# Side-chain choices in a minibinder for a GNAT family protein

The target is a GNAT family protein from Flavobacteriaceae. Its binding site combines the exposed edge of a β-sheet with neighboring helices and loops.

Target sequence: MGNEFQGSGLNTHMKFLMLEYAFETLNFDKVCFTIDERNIKSRKAVEKLGATLAGILRKDVLMLDGFKRSSYYYGILKEEWPEINQL

Starting minibinder, 74 residues: MEEREQLRRYEEALRDALAASRASGRPQRVPLVDPETGDEIEIVVRAPRSMSDAEIDRAAREFARLVYAFFENV

Predicted structure:
Amino acid sequence: MGNEFQGSGLNTHMKFLMLEYAFETLNFDKVCFTIDERNIKSRKAVEKLGATLAGILRKDVLMLDGFKRSSYYYGILKEEWPEINQL
Amino acid sequence: MEEREQLRRYEEALRDALAASRASGRPQRVPLVDPETGDEIEIVVRAPRSMSDAEIDRAAREFARLVYAFFENV
């Protein structure tokens, strides 16, 4: 089956390694992602990891040209990690 | 930004936050930014009073590498 190259299964696995280290080894409380609204690739990747969109931070970054852009704010809580990590 | 400099900045931020958490007994927020996209990972760290300087250095170094790899493989 040739469709295993759709999406990035390897990339997702590598990102789980970071989350695993954060939650299981370092016992961190939360991992959050703040992503430019225009960065669709990164937004999709974080959603694929199981992160919850907690909100949109309206006009939270002042760009060099004076435009204020918005960010998508995602989070993974420590208590959510076991369910996210199960196969 | 060069990989070495980006890793150094992440490691320094993580080390400082872990040390501050250990000293204060409170959690610390650590923003780690991908300079190419402006995307950010923010973590809430806690370090127990028993965490040695060597353990803090190792955790900061290892996690910084994982964050760098995360941004490169998005």
């Amino acid at each position: 089956m040739g469709n295993e190259f759709q999406g990035s299964g390897l990339n997702t696995h590598m990102k789980f390694l970071m989350l695993e280290y954060a939650f299981e080894t370092l016992n961190f409380d939360k991992v959050c992602f703040t992503i430019d609204e225009r960065n669709i690739k990164s937004r999709k990747a974080v959603e694929k990891l199981g992160a919850t969109l907690a909100g949109i931070l309206r006009k939270d970054v002042l760009m060099l040209d004076g435009f204020k852009r918005s960010s998508y704010y995602y989070g993974i809580l420590k208590e959510e990690w076991p369910e996210i990590n199960q196969l | 930004m060069e990989e070495r400099e980006q890793l150094r900045r992440y490691e320094e931020a993580l080390r400082d936050a872990l040390a501050a958490s250990r000293a204060s007994g409170r959690p610390q927020r650590v923003p780690l930014v991908d300079p190419e996209t402006g995307d950010e990972i923010e973590i809430v760290v806690r370090a127990p009073r028993s965490m040695s300087d060597a353990e803090i250095d190792r955790a900061a170094r290892e996690f910084a590498r994982l964050v760098y790899a995360f941004f490169e493989n998005v």

The binder's second strand pairs, backbone to backbone, with the target from Asp29 to Thr34. Its second helix lies across a largely nonpolar surface that includes target Met18, Tyr21, Leu26, Phe28 and Phe33.

Nothing here is measured in an experiment: the structures and the effects on binding are all computational predictions. Each variant is made from, and compared with, the best design so far, called the template. Substitutions are always in the binder, and target residues are identified as such.

## 1. V44Y and A59M

What happens when V44Y puts a ring on the pairing strand and A59M lengthens a side chain on the second helix? The pair is predicted to be harmless, with no real gain. Val44 rests against target Asp29 and Lys30 and makes backbone hydrogen bonds with them, whereas Tyr44 only grazes target Phe28 and Lys30. Met59 meets target Leu26, as alanine did. The contacts do not explain why the weaker pairing costs so little. The starting design remains the template.

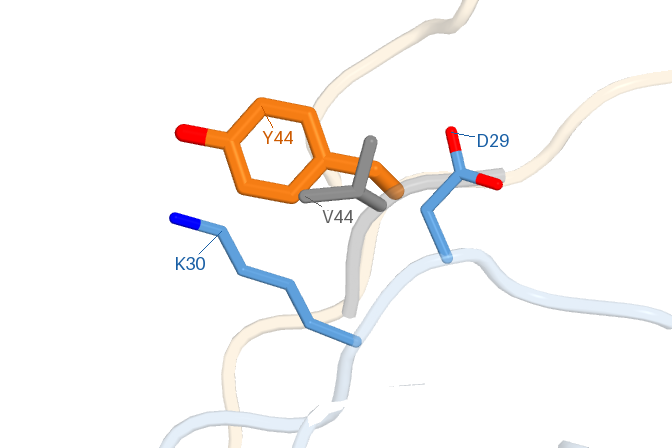
V44Y beside target Asp29 and Lys30, with the old side chain in gray, the new one in orange and target residues in blue. Only one of the repeated predictions is pictured each time, with dashes for its possible hydrogen bonds; the text follows the consensus of the predictions, so the two can differ.

## 2. T37Q and V44K

How do two longer polar side chains, T37Q and V44K, fare? The calculation is indifferent, and neither is kept. In a loop, Gln37 forms a hydrogen bond with target Asn39, which threonine hardly reached. Lys44 preserves the strand pairing but no longer leans on target Lys30. An exposed hydrogen bond must compete with water, which may be why the new one brings no net benefit.

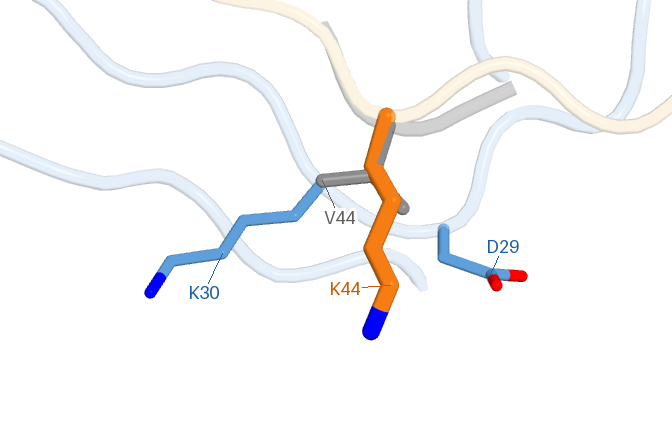
V44K with target Asp29 and Lys30.

## 3. I41Y and V45I

Suppose the strand gains bulk through I41Y and V45I: what follows? A large predicted loss, so the template stands. There, Ile41 contacts target Met18 and Phe33, and Val45 contacts target Phe28. The variant cannot be placed reliably on the target, leaving no new contacts to inspect. A rigid ring with a polar tip may fit badly at position 41, although this pair alone cannot assign the blame.

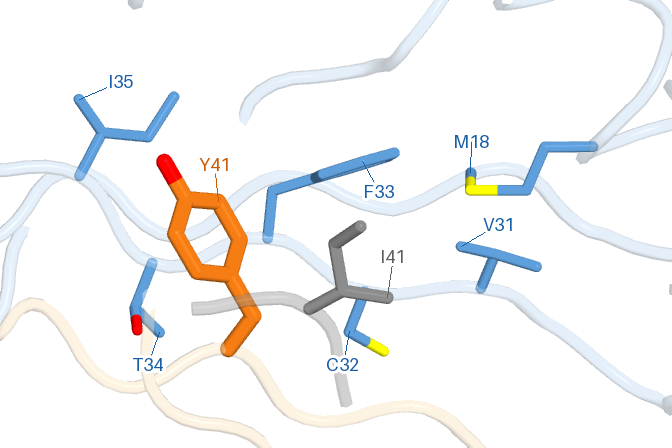
I41Y near target Met18 and the target strand from Val31 to Ile35.

## 4. I43R and F70Y

What about a charge on the strand, I43R, together with a hydroxyl on the helix, F70Y? This variant is disfavored by the calculation and set aside. In the template, Ile43 touches target Phe28, while Phe70 sits against target Lys15, Met18 and Phe33. The variant's binding position is uncertain. Burying polar groups without partners is generally costly, and either substitution could incur that cost.

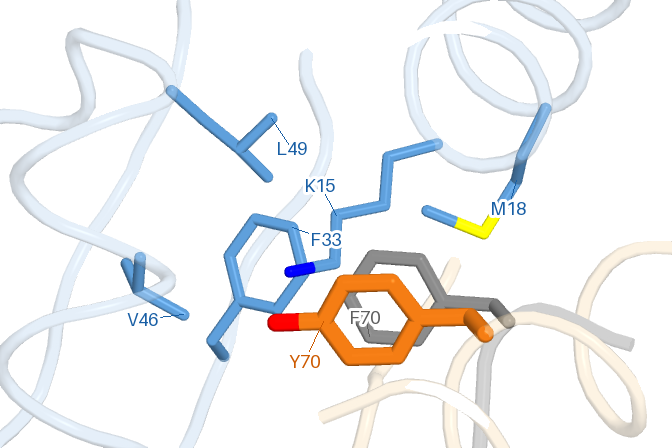
F70Y among target Lys15, Met18, Phe33, Val46 and Leu49.

## 5. D39M and F70M

How does methionine serve on both strand and helix, as D39M and F70M? The combination is predicted to be harmful, and the template is unchanged. Met39 still touches target Ile35, but gives up aspartate's hydrogen bonds to the target's Asn39, Ser42 and Asp36 backbone. Met70 retains target Met18 while losing target Lys15 and Phe33, and binder Asn73 loses its backbone bond to that lysine. Either the missing polar bonds or the thinner packing could be responsible.

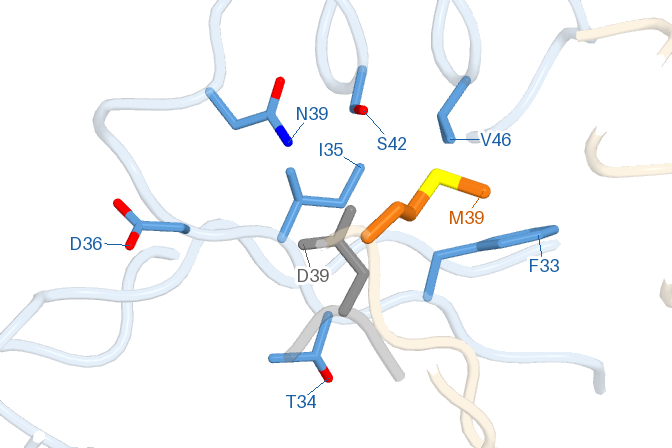
D39M with target residues including Ile35, Asp36, Asn39 and Ser42.

## 6. E62Q

Does it matter if E62Q removes a charge from the second helix? The prediction is essentially unchanged, so Glu62 stays. Glutamate both lies against target Tyr21 and forms a hydrogen bond with it, whereas glutamine keeps only the packing. Neither the charge nor that bond appears to contribute much.

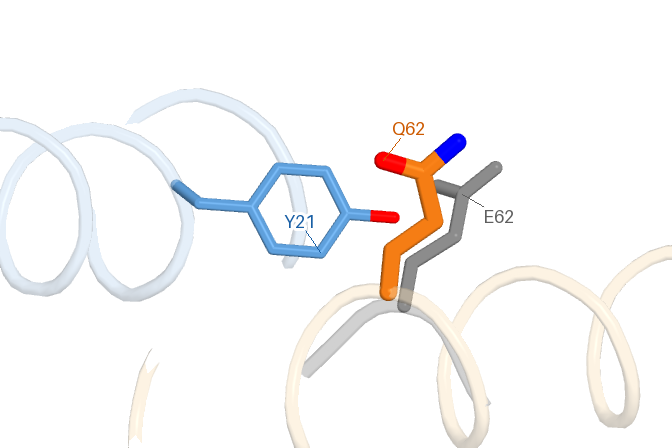
E62Q beside target Tyr21.

## 7. I41S and F63D

What comes of the smaller, polar side chains of I41S and F63D? The calculation strongly disfavors them, and both are dropped. Ile41 had covered target Met18 and Phe33, while Phe63 reached from the helix to target Met18, Tyr21, Ala22, Leu26 and Phe28. No dependable arrangement of the complex emerges for the variant. The likely reason is that the pair strips hydrophobic surface from the center of the interface and puts a charge there.

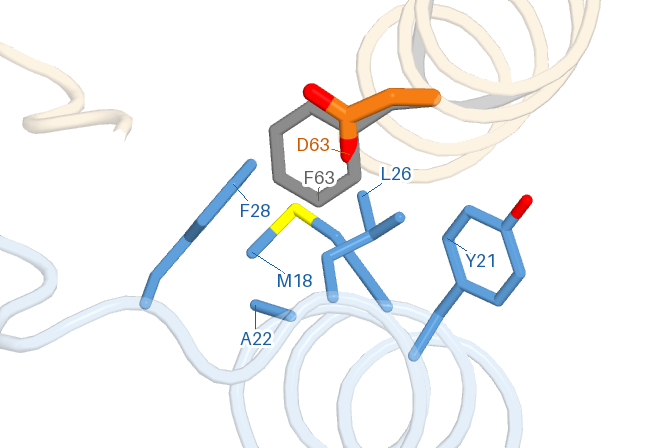
F63D, with the variant laid onto the template's pose, among target Met18, Tyr21, Ala22, Leu26 and Phe28.

## 8. I43F and V74Q

And if I43F puts a ring on the strand while V74Q makes the last residue polar? The result is a large predicted gain, and this variant becomes the template. Where isoleucine reached only target Phe28, Phe43 also meets target Met18 and Val31, although binder Ile41 loses touch with that methionine. Gln74 stays against target Ser42 and trades valine's contact with target Lys15 for a backbone hydrogen bond with target Lys41.

Better filling of the nonpolar space between the target's helix and strand is a plausible explanation. Still, the substitutions arrive together, so neither can take the credit alone.

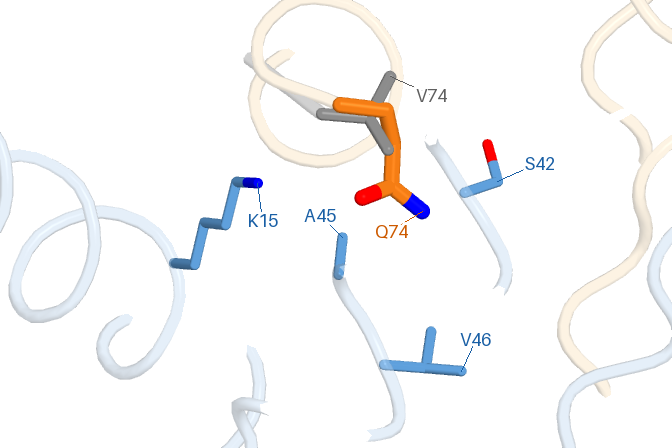
V74Q with target Lys15, Ser42, Ala45 and Val46.

## 9. I41F

What does another phenylalanine on the same face of the strand, I41F, do? It is predicted to be very harmful, so Ile41 stays. Phe41 keeps the contact with target Phe33 and adds target Met18. Meanwhile, binder Phe70 loses target Phe33, and binder Asn73 loses its backbone bond to target Lys15. The ring seems to crowd the binder's own helix, a reading that also fits the tyrosine of variant 3.

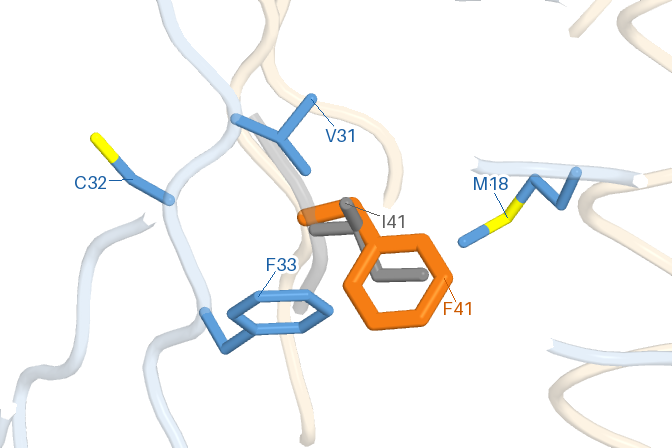
I41F near target Met18, Val31, Cys32 and Phe33.

## 10. F63L

What if F63L replaces a ring in the middle of the helix with something smaller? This is predicted to be helpful, and Leu63 joins the template. Leucine keeps target Tyr21 and Phe28 but gives up target Met18, Ala22 and Leu26, and binder Glu62 loses its hydrogen bond to target Tyr21. Other binder residues gain: Leu18 now reaches target Phe28, Ile41 regains target Met18, and Phe43 meets target Ala22.

The smaller side chain probably lets its neighbors settle more closely. Its own contacts, read alone, would have suggested the opposite outcome.

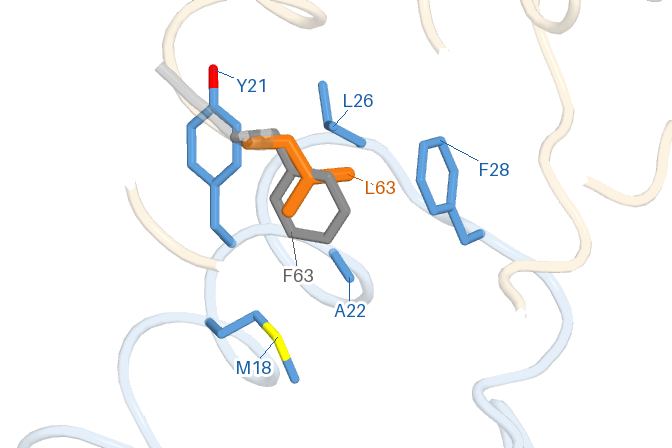
F63L among target Met18, Tyr21, Ala22, Leu26 and Phe28.

## 11. L66F and Q74F

How does the binder respond to rings on the helix and at the terminus, L66F and Q74F? The predicted effect is neutral, and neither is carried forward. Phe66 covers target Leu17, Met18 and Tyr21, just as leucine does. Phe74 exchanges the hydrogen bond that Gln74 now makes to target Lys15 for packing against the target's Lys15, Ile35, Ser42 and Val46. Elsewhere, binder Thr37 and Asp39 gain polar links to target Arg69, while binder Val67 loses target Met18. These changes may simply offset one another.

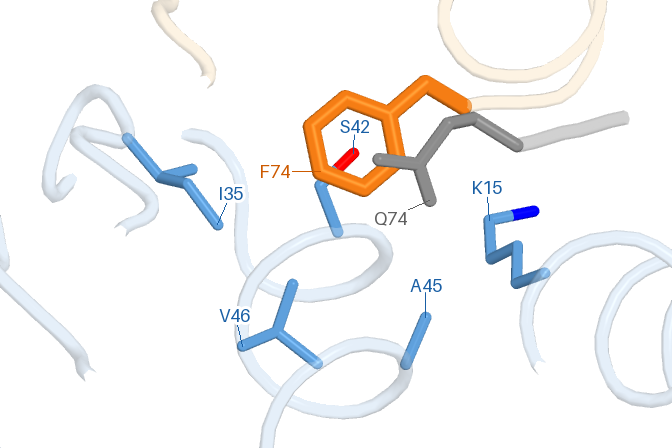
Q74F with target Lys15, Ile35, Ser42, Ala45 and Val46.

## 12. E62W

Does a broad aromatic side chain on the helix, E62W, change the picture? The calculation has no real preference, and the template keeps glutamate. Trp62 lies against target Tyr21, as Glu62 does, and finds no further partner. Taken with E62Q, this suggests a position tolerant of very different chemistry.

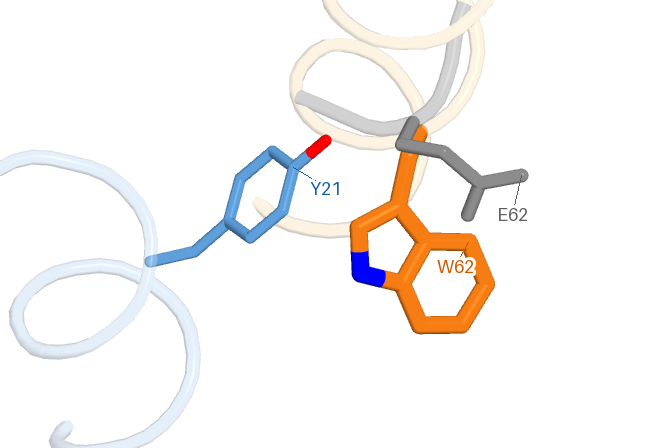
E62W beside target Tyr21.

## 13. R29W and D39Y

What happens when R29W and D39Y swap a charge for a ring on each strand? Together they are predicted to be harmless but no better, and are not retained. Binder Arg29 only brushes target Tyr73, and tryptophan finds no lasting partner. Tyr39 replaces aspartate's hydrogen bonds with packing against target Phe33, Ile35 and Ser42, while binder Gln74 loses its bond to target Lys15. Nonpolar contact may be able to stand in for the polar network here.

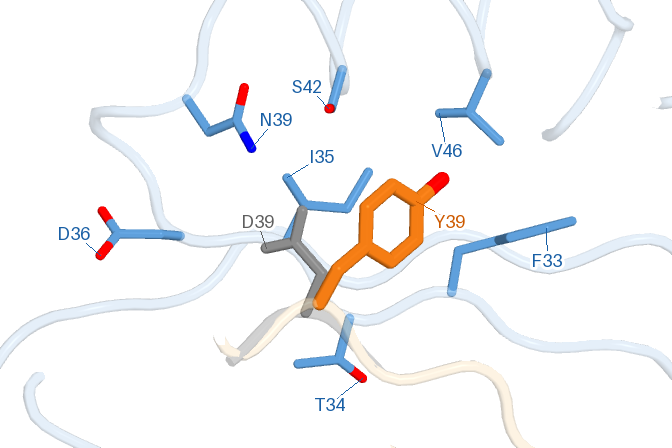
D39Y with target residues including Phe33, Ile35, Asn39 and Ser42.

## 14. D39M and E40I

What about replacing the adjacent acids at the start of the pairing strand, with D39M and E40I? This variant is favored by the calculation and becomes the template. Met39 gives up aspartate's hydrogen bonds but contacts target Phe33 as well as Ile35. Ile40 keeps the backbone bond to target Thr34 and adds side-chain contact with it. As a β-branched residue, isoleucine also suits a strand.

D39M was part of a predicted loss in variant 5, but both its companion and the template differ here, so its own contribution remains unresolved.

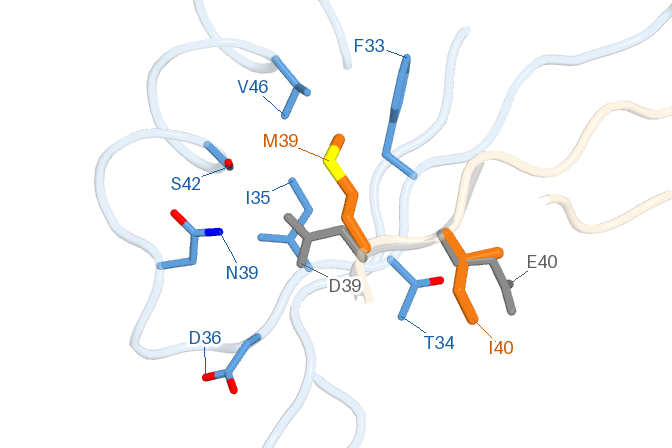
D39M and E40I with target residues including Phe33, Thr34 and Ile35.

## 15. E42F and V67I

What follows when E42F replaces the next acid along the strand and V67I enlarges a helix residue? The predicted loss is large, and neither is kept. Phe42 preserves the backbone bond to target Cys32 and adds packing there, and binder Leu63 gains target Leu26. However, Ile67 scarcely reaches target Met18, which valine contacted, and binder Ile40 loses its packing against target Thr34. The interface may have shifted, but these modest changes do not explain the size of the loss.

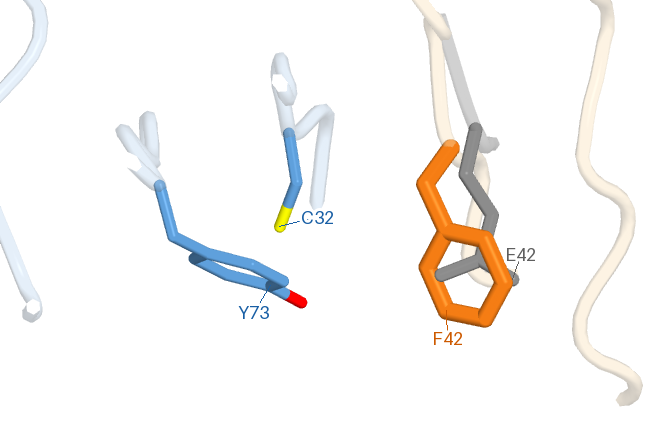
E42F near target Cys32 and Tyr73.

## 16. V45I

What does V45I do on its own? It is predicted to be harmless, without benefit, so Val45 stays. Both side chains rest on target Phe28 at the end of the pairing strand. This points toward I41Y as the trouble in variant 3, though the template has changed since then.

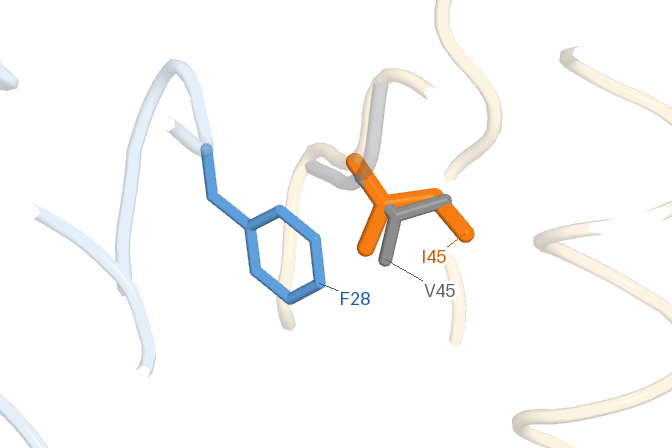
V45I beside target Phe28.

## 17. V45M

Does the longer, flexible side chain of V45M behave differently? It comes out level with the template in the calculation and is not adopted. Met45 takes over valine's contact with target Phe28, and binder Arg46 gains packing against target Asp29. Any of these aliphatic side chains seems sufficient to cover the ring.

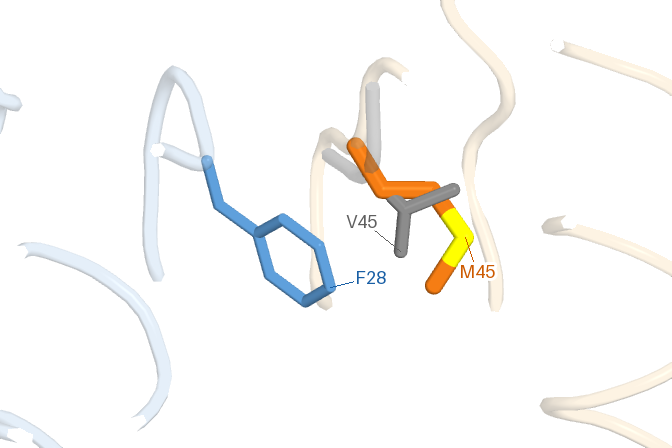
V45M beside target Phe28.

## 18. N73Q

What is the effect of lengthening an amide near the end of the helix, with N73Q? Neither a gain nor a loss is predicted, and asparagine remains. Asn73 touches target Asn11 and makes a backbone hydrogen bond to target Lys15, whereas Gln73 simply lies against that lysine. This edge of the interface apparently accepts either arrangement.

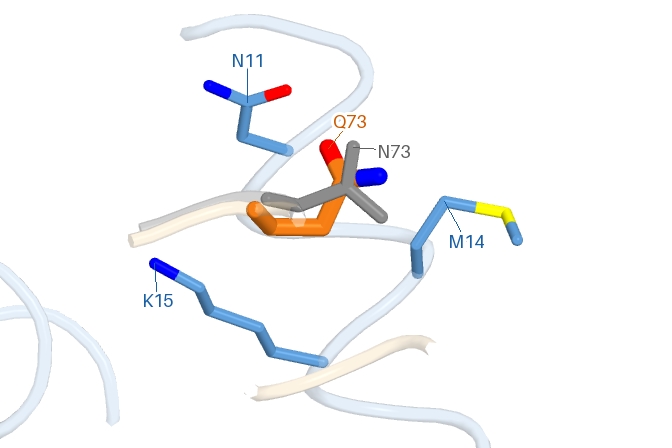
N73Q with target Asn11, Met14 and Lys15.

## 19. P27K

What if P27K exchanges a rigid loop residue for a flexible, positive one? The prediction hardly moves, and the template keeps proline. Like Pro27, Lys27 makes only glancing contact with target Asp29. An opposite charge nearby does not guarantee a salt bridge.

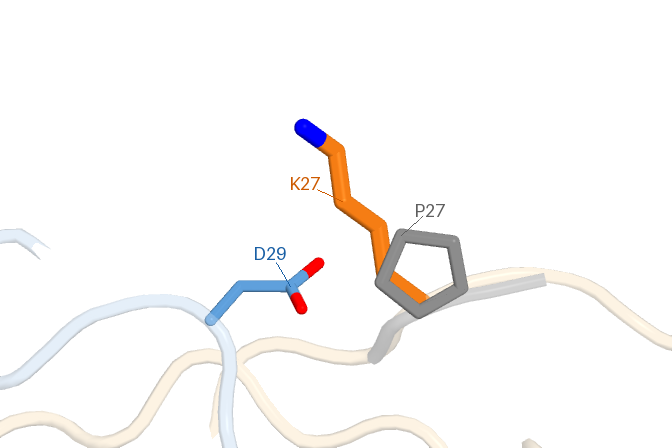
P27K near target Asp29.

## What this target wants from a binder

The best design is variant 14, which carries D39M, E40I, I43F, F63L and V74Q. It shows a large predicted gain over the start, and its interface is modelled with confidence.

Final sequence: MEEREQLRRYEEALRDALAASRASGRPQRVPLVDPETGMIIEFVVRAPRSMSDAEIDRAARELARLVYAFFENQ

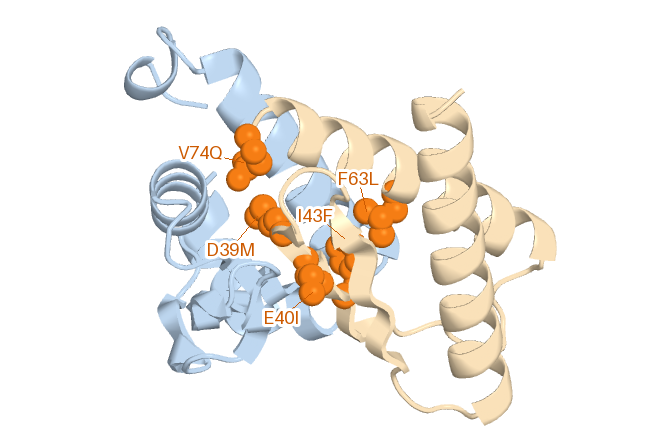
The whole final complex, with the target in pale blue, the binder in pale orange and the side chains that differ from the start as orange spheres.

The predictions favor a binder strand whose backbone, at positions 40, 42 and 44, pairs with target Thr34, Cys32, Lys30 and Asp29, with a closely fitted hydrophobic layer beside it. In that layer they favor isoleucine at 41, leucine over phenylalanine at 63, and a ring at 43, though the ring is seen to help only in company with Gln74. Binder Leu66, Val67 and Phe70 complete the cover over target Met18, Tyr21 and Phe33. Nonpolar Met39 and Ile40 are favored as a pair over the original acids.

The margins allow more freedom. Binder position 45 accepts valine, isoleucine or methionine, position 62 accepts acidic, amide or aromatic side chains, and positions 73 and 74 tolerate changes to their polar contacts. Binder Arg46 supplies a salt bridge to target Asp29, whose worth is untested.

The clearest thing to avoid is an aromatic ring at 41. The calculation also disfavors the combinations that bring polar or charged groups into positions 41, 43, 63 and 70, as well as F70M with D39M and E42F with V67I. Overall, the predictions favor nonpolar side chains sized to fit both the target and their own neighbors in the binder.